Student: The target is a bacterial cupin type-2 domain-containing protein, with this sequence: MYITDINKDIMCKTASGNSIYWMITSEIGAKNFELRYIEIPLNGKSSYGSHPHEHEVFIIKGKGKIKGKDYEKELNPLNAIFVPGGEEHQWINEGNEPFGFVCVVPRGAESESKPPCGEG

The starting binder is an antibody Fv: VH: EVQLQESGPGLVKPGGSLSLSCAASGFTFSKFHMSWVRQTPERGLEWVAYILYNGYPLYAPSTVKGRFTVSRDNAKNTLYLQMNSLTSEDTAVYYCAASRPQRRRTLDYWGQGTLVTVSS VL: DIQMTQSPASLSASVGDRVTITCRASENIYKYLAWYQQKPGKSPKLLVYNAKYLEEGVPSRFSGSGSGTDFSLTISSLQPEDFATYYCQHHFGPEITFGSGTKLEIK

Structure prediction before any mutation:
Amino acid sequence: MYITDINKDIMCKTASGNSIYWMITSEIGAKNFELRYIEIPLNGKSSYGSHPHEHEVFIIKGKGKIKGKDYEKELNPLNAIFVPGGEEHQWINEGNEPFGFVCVVPRGAESESKPPCGEG
Amino acid sequence: EVQLQESGPGLVKPGGSLSLSCAASGFTFSKFHMSWVRQTPERGLEWVAYILYNGYPLYAPSTVKGRFTVSRDNAKNTLYLQMNSLTSEDTAVYYCAASRPQRRRTLDYWGQGTLVTVSS
Amino acid sequence: DIQMTQSPASLSASVGDRVTITCRASENIYKYLAWYQQKPGKSPKLLVYNAKYLEEGVPSRFSGSGSGTDFSLTISSLQPEDFATYYCQHHFGPEITFGSGTKLEIK
Repeated sequence: MYITDINKDIMCKTASGNSIYWMITSEIGAKNFELRYIEIPLNGKSSYGSHPHEHEVFIIKGKGKIKGKDYEKELNPLNAIFVPGGEEHQWINEGNEPFGFVCVVPRGAESESKPPCGEG
Repeated sequence: EVQLQESGPGLVKPGGSLSLSCAASGFTFSKFHMSWVRQTPERGLEWVAYILYNGYPLYAPSTVKGRFTVSRDNAKNTLYLQMNSLTSEDTAVYYCAASRPQRRRTLDYWGQGTLVTVSS
Repeated sequence: DIQMTQSPASLSASVGDRVTITCRASENIYKYLAWYQQKPGKSPKLLVYNAKYLEEGVPSRFSGSGSGTDFSLTISSLQPEDFATYYCQHHFGPEITFGSGTKLEIK
């Protein structure tokens, strides 16, 4: 059994200015999924793009939206989102506090994501 | 300037115990994963143990589980390896190494190594 | 366990030669491969991380390539100081495993 916490000393800052915490990875024996916490600062957004892996996302705090090629959808705490592999998307903070969410990805997804930190 | 300094060489009889230490400087020790790696001419480089920045230990399952204990003292910037029930097969040069968490477990910095000899 | 098969075991080459060393993983390790250089009497030194990125201070004549199971390290123009043993290492999963090494001898 492994327990860890968010630690700002090991936080990874993306090129877009967002914070990624890779909390559960294959490093400790996770064979199927990896878990990260992402925070998009006030007025921030992720890069717009796509990648082969899927996301399973759960919103923890703040208010935001997901923007795709043909859609924009408001996101609030306790929402769950599935983004299929290959689908273009962008996460956007629309509130007045940090927009934070848990993102579960398949093993190896960090390799398919933008450096630094595996943004996407 | 990053420096890792293992404790001096050790000579011990079969069945004996030995403690190794590694003093670290030139980086924020508490933010790094630490590893022990050993080397012989016959077996080459062999991972022994590592300990995550948060103190979670992992061990090479085939040779050292149950006989060795890795620990760290972040206040003293020191990595430790307790080795018990030693055999001649444990004779090797032992290196400590440090890893940036953002690169997972590449071995980014290495000590100069210390020889452990187990002989009757 | 993920096994790393490294070849050749030894190689002789002349200054100025292009040299390629290979490493094969027994299963998909994505980009999670590193290369190390070890000179006689010294500890290993990181050359390449995540299959293709050079560590700071490593000369540009070194390059890494590959993903998945097949990886290579290339020295584009061999220098006298490149005489060393080279190791690959995966870092995908809780275990890490090194290749058996390639001893590069300069003629």

What site does it cover?

Tutor: A patch combining nonpolar Ile10 and Ile28 with acidic Asp9, Glu27, Glu34 and Glu110. Target residues have no prefix; binder residues carry HC (heavy chain) or LC (light chain), numbered sequentially along each. Every structure and outcome here is a computed prediction, not a laboratory measurement.

Student: What happens with HC Y56H, HC R105K and LC Y30L?

Tutor: They are predicted to be tolerated, without gain, so the start remains the running best. HC His56 keeps the tyrosine's contact with Tyr2 but loses Ile28. HC Lys105 hydrogen-bonds to the Glu27 backbone as arginine does, and LC Leu30 retains Gly108 while adding Ser111.

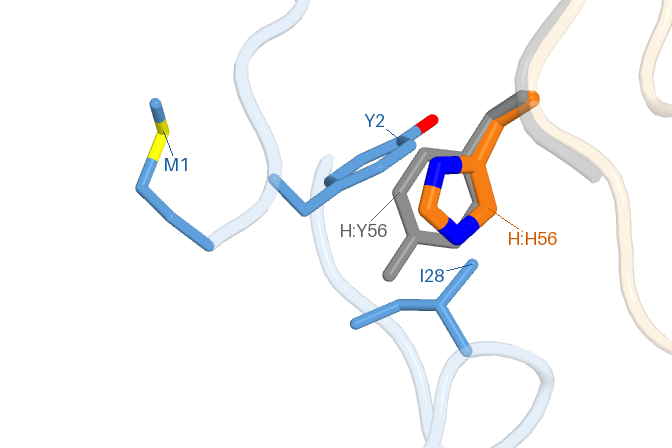
HC Y56H beside Tyr2 and Ile28, with the old side chain gray, the new orange and target residues blue. Dashes in these pictures mark polar contacts in a single prediction; the discussion ignores those that don't recur across predictions.

Student: And HC P101L, HC R104Y and LC Y30D?

Tutor: That variant is predicted to be severely damaging. In the running best, HC Pro101 touches Ile10, LC Tyr30 touches Gly108, and HC Arg104 in CDR-H3 lies against Thr25, Glu27 and Glu110 while salt-bridging Glu34. The variant cannot be placed reliably. Removing positive charge and adding negative charge may suit this acidic site poorly.

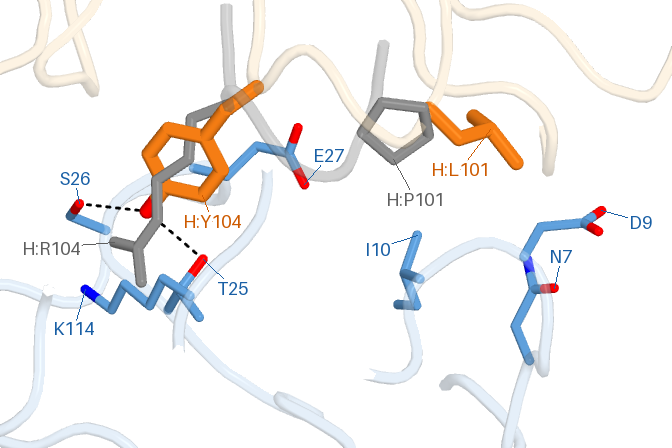
HC R104Y and HC P101L near Ile10, Thr25 and Glu27.

Student: What about HC R104G alone?

Tutor: It is predicted to be damaging. Glycine only grazes Glu27, giving up the arginine's packing and its Glu34 salt bridge. This isolated change suggests that a long, positive side chain matters among these glutamates.

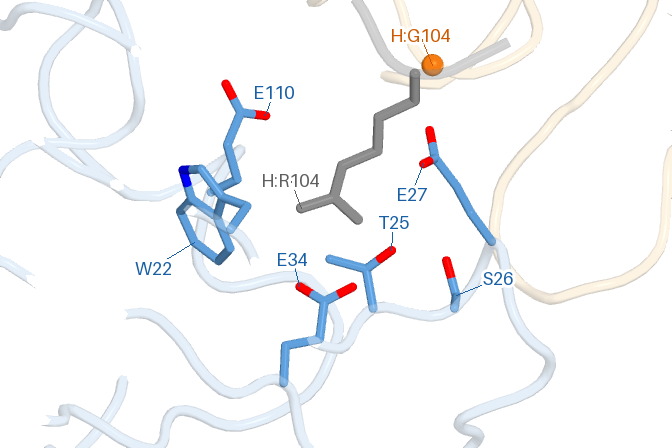
HC R104G with Thr25, Glu27, Glu34 and Glu110.

Student: How do HC Y56W, HC R104H and LC G93A fare?

Tutor: Together they are predicted to be severely damaging, leaving no dependable arrangement to inspect. Histidine, shorter and mostly neutral, probably cannot replace HC Arg104. Added bulk at HC 56, beside Tyr2 and Ile28, or LC 93, near Ser26 and Glu27, could also contribute.

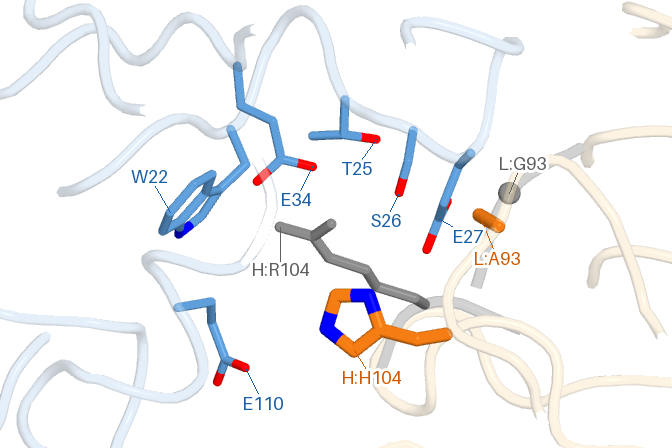
HC R104H and LC G93A near Ser26, Glu27 and Glu34.

Student: What of LC Y32H, LC F92Q and LC P94N?

Tutor: These are predicted to be tolerated, and are not carried forward. LC His32 preserves the hydrogen bond to Glu110, LC Gln92 largely loses the phenylalanine's contact with Arg107, and LC Asn94 trades Gly29 packing for a backbone hydrogen bond with Ser26. HC Arg104 gains salt bridges to Glu27 and Glu110, so gains and losses may cancel.

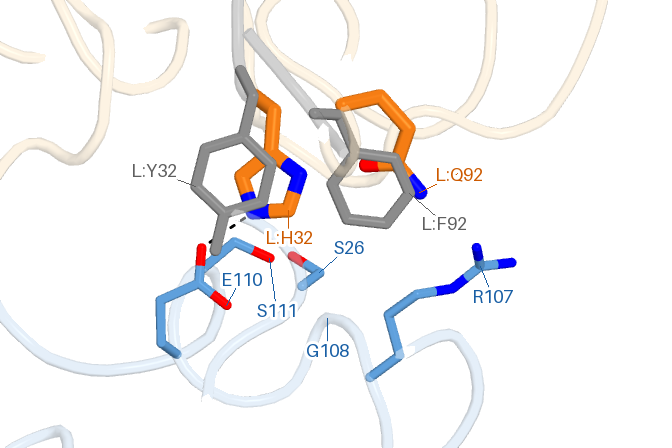
LC Y32H and LC F92Q beside Arg107 and Glu110.

Student: And HC Y53M, HC Y56A and HC R105H?

Tutor: This set is predicted to be tolerated, leaving the running best unchanged. HC Met53 covers Ile10 as tyrosine does, and HC Ala56 keeps Tyr2 but loses Ile28. HC His105 still hydrogen-bonds to Glu27, suggesting that arginine is dispensable there.

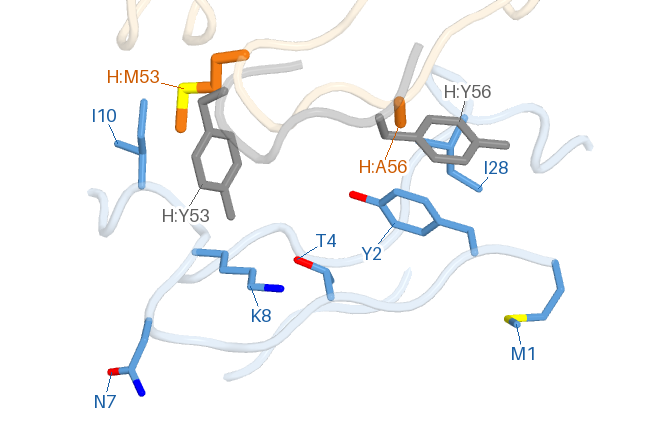
HC Y53M and HC Y56A with Tyr2, Ile10 and Ile28.

Student: What does LC F92G do?

Tutor: It is predicted to be advantageous and becomes the running best. This CDR-L3 position gives up ring packing against Arg107, and its backbone hydrogen-bonds to Ser26. LC Tyr30 now meets Arg107, LC Tyr53 reaches Pro115, and HC Arg104 salt-bridges Glu110. Removing the ring may let the light chain settle closer.

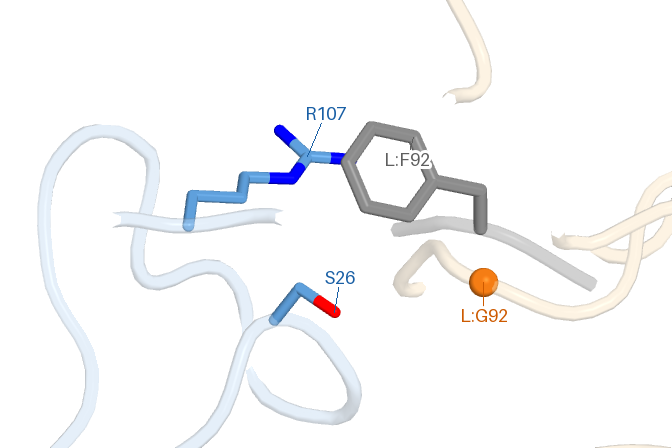
LC F92G beside Ser26 and Arg107.

Student: From there, what about HC P101V, LC K31N and LC I96L?

Tutor: The combination is predicted to be advantageous, and all three carry forward. HC Val101 rests against Ile10, whereas the proline by now only brushes Glu27. In CDR-L1, LC Asn31 exchanges lysine's Glu112 contact for packing against Ser111 and a hydrogen bond to its backbone, a natural role for a short amide. LC 96 has no steady contact either way. Elsewhere, hydrogen bonds form to Thr4, Asp9 and Glu27, though HC Arg105 loses its own. No single change can take the credit.

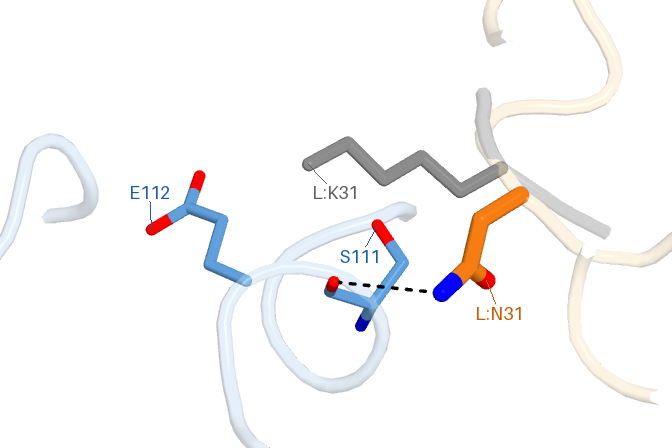
LC K31N beside Ser111 and Glu112.

Student: How about HC K31H, LC N31H and LC Y32R?

Tutor: They are predicted to be damaging. HC His31 adds a hydrogen bond to Asp9, and LC Arg32 turns a Glu110 hydrogen bond into a salt bridge. However, LC His31 loses the Ser111 backbone bond, HC Ser30 loses Asp9 and HC Val101 loses Ile10, which may outweigh those gains.

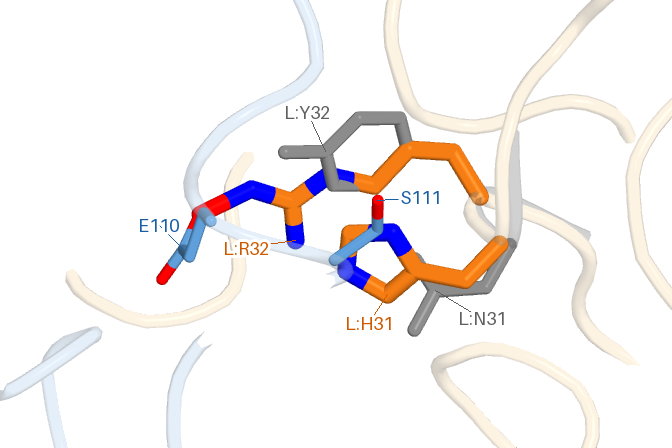
LC N31H and LC Y32R with Glu110 and Ser111.

Student: And HC Y56L, LC N31F and LC Y32F?

Tutor: This variant is predicted to be severely damaging. HC Leu56 still touches Tyr2 and Ile28. LC Phe31 lacks the amide but bonds to Ser111 through its own backbone, while LC Phe32, without a hydroxyl, loses the Glu110 hydrogen bond. Losing polar groups may hurt, but the contacts do not explain so large a drop.

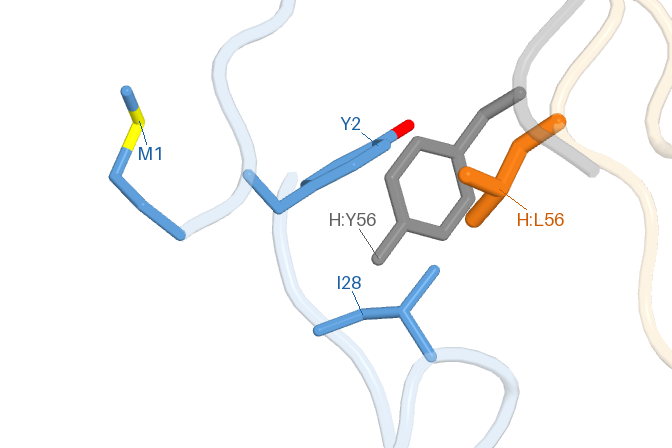
HC Y56L beside Tyr2 and Ile28.

Student: What comes of HC R105L, HC L107I and LC H91R?

Tutor: They are predicted to be advantageous, giving a new running best. LC Arg91 salt-bridges Glu110, where histidine has no steady contact, and HC Arg104 gives up its bridge to that residue. HC Leu105 lies against Glu27, which the arginine only skims. HC 107 makes no lasting contact before or after, and LC Tyr30 and LC Gly93 gain hydrogen bonds to Arg107. The new charge pair plausibly helps, though it is not isolated.

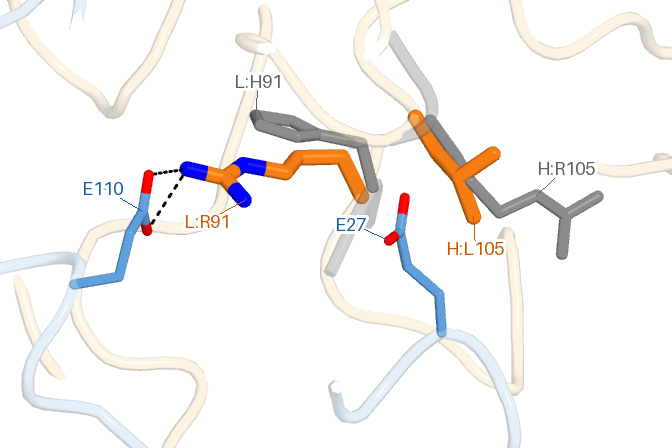
HC R105L and LC H91R with Glu27 and Glu110.

Student: What about HC L52G?

Tutor: That change is predicted to be damaging. The CDR-H2 leucine only lightly touches Tyr2, Glu27 and Ile28, and glycine holds none of them. Light-chain contacts with Arg107 and Ser111 also slip, so the leucine may support the loop's shape and the overall fit.

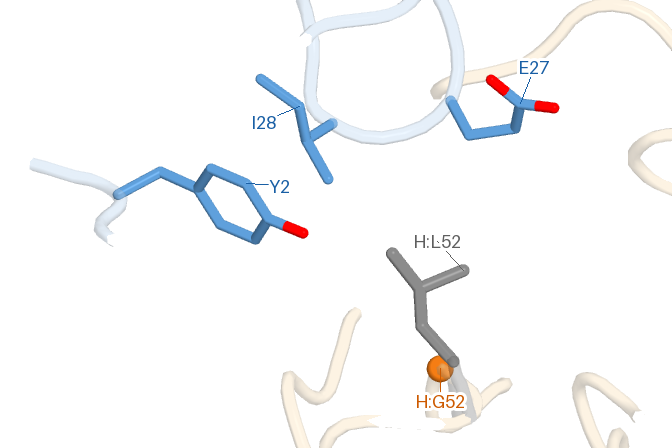
HC L52G near Tyr2, Glu27 and Ile28.

Student: And HC V101I, LC N31K and LC G93N?

Tutor: These are predicted to be damaging. HC Ile101 keeps Ile10, and LC Asn93 still hydrogen-bonds to Arg107. LC Lys31 abandons Ser111 for a Glu112 salt bridge, while HC Gln102 and LC Tyr30 lose their bonds to the Met11 and Arg107 backbones. The added bridge apparently fails to compensate.

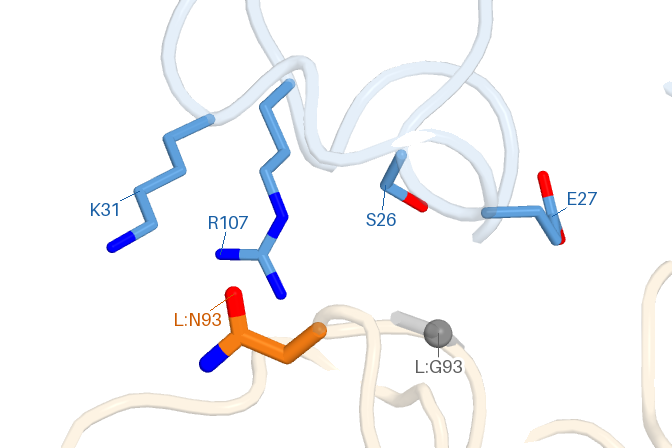
LC G93N near Ser26, Glu27 and Arg107.

Student: How do HC P57K, LC N31K and LC R91S fare?

Tutor: The variant is predicted to be damaging. LC Ser91 loses the Glu110 salt bridge, although HC Arg104 regains one. LC Lys31 touches Ser111 without asparagine's hydrogen bond, and HC 57 has no steady contact in either form. Either light-chain loss could matter, as could removing the proline.

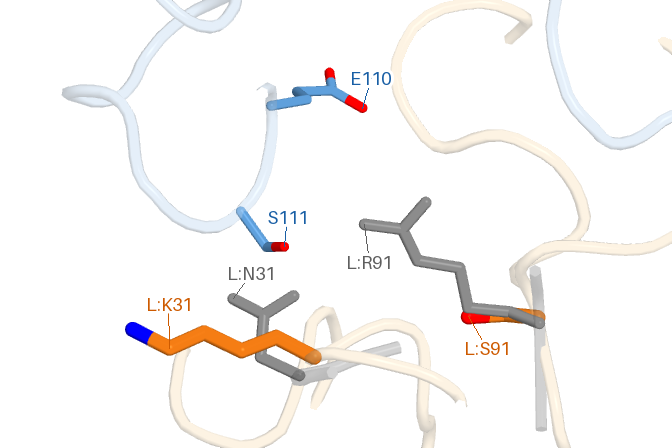
LC N31K and LC R91S beside Glu110 and Ser111.

Student: Which design is best overall?

Tutor: The one carrying HC P101V, HC R105L, HC L107I, LC K31N, LC H91R, LC F92G and LC I96L. It is predicted to be far better than the start, with a confidently modelled interface: VH: EVQLQESGPGLVKPGGSLSLSCAASGFTFSKFHMSWVRQTPERGLEWVAYILYNGYPLYAPSTVKGRFTVSRDNAKNTLYLQMNSLTSEDTAVYYCAASRVQRRLTIDYWGQGTLVTVSS VL: DIQMTQSPASLSASVGDRVTITCRASENIYNYLAWYQQKPGKSPKLLVYNAKYLEEGVPSRFSGSGSGTDFSLTISSLQPEDFATYYCQHRGGPELTFGSGTKLEIK

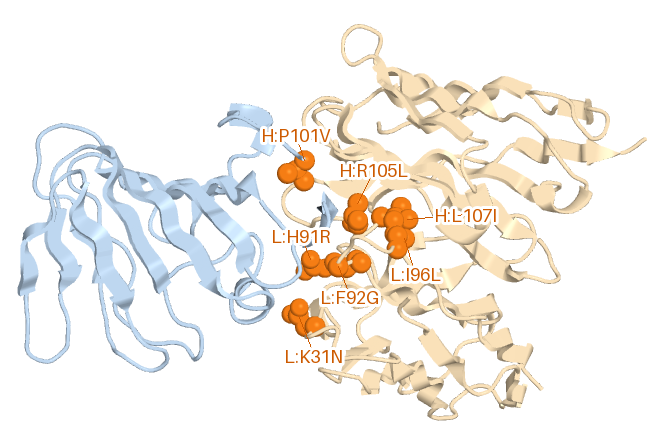
The final complex, with the target pale blue, the binder pale orange and side chains differing from the start as orange spheres.

Student: So what does this target want from a binder?

Tutor: The predictions favor arginines facing its glutamates: HC 104 at Glu34 and LC 91 at Glu110. Around them, they favor nonpolar packing from HC Val101 on Ile10 and HC Leu105 along Glu27, with CDR-H2 covering Tyr2 and Ile28. On the light chain, they favor glycine at LC 92 beside Ser26, and asparagine at LC 31 for the Ser111 backbone.

Single changes support HC Arg104, HC Leu52 and LC Gly92; the other preferences are inferred from combinations. The predictions argue against replacing HC Arg104, cutting HC Leu52 to glycine, or buying a new salt bridge at the cost of hydrogen bonds to the target's backbone.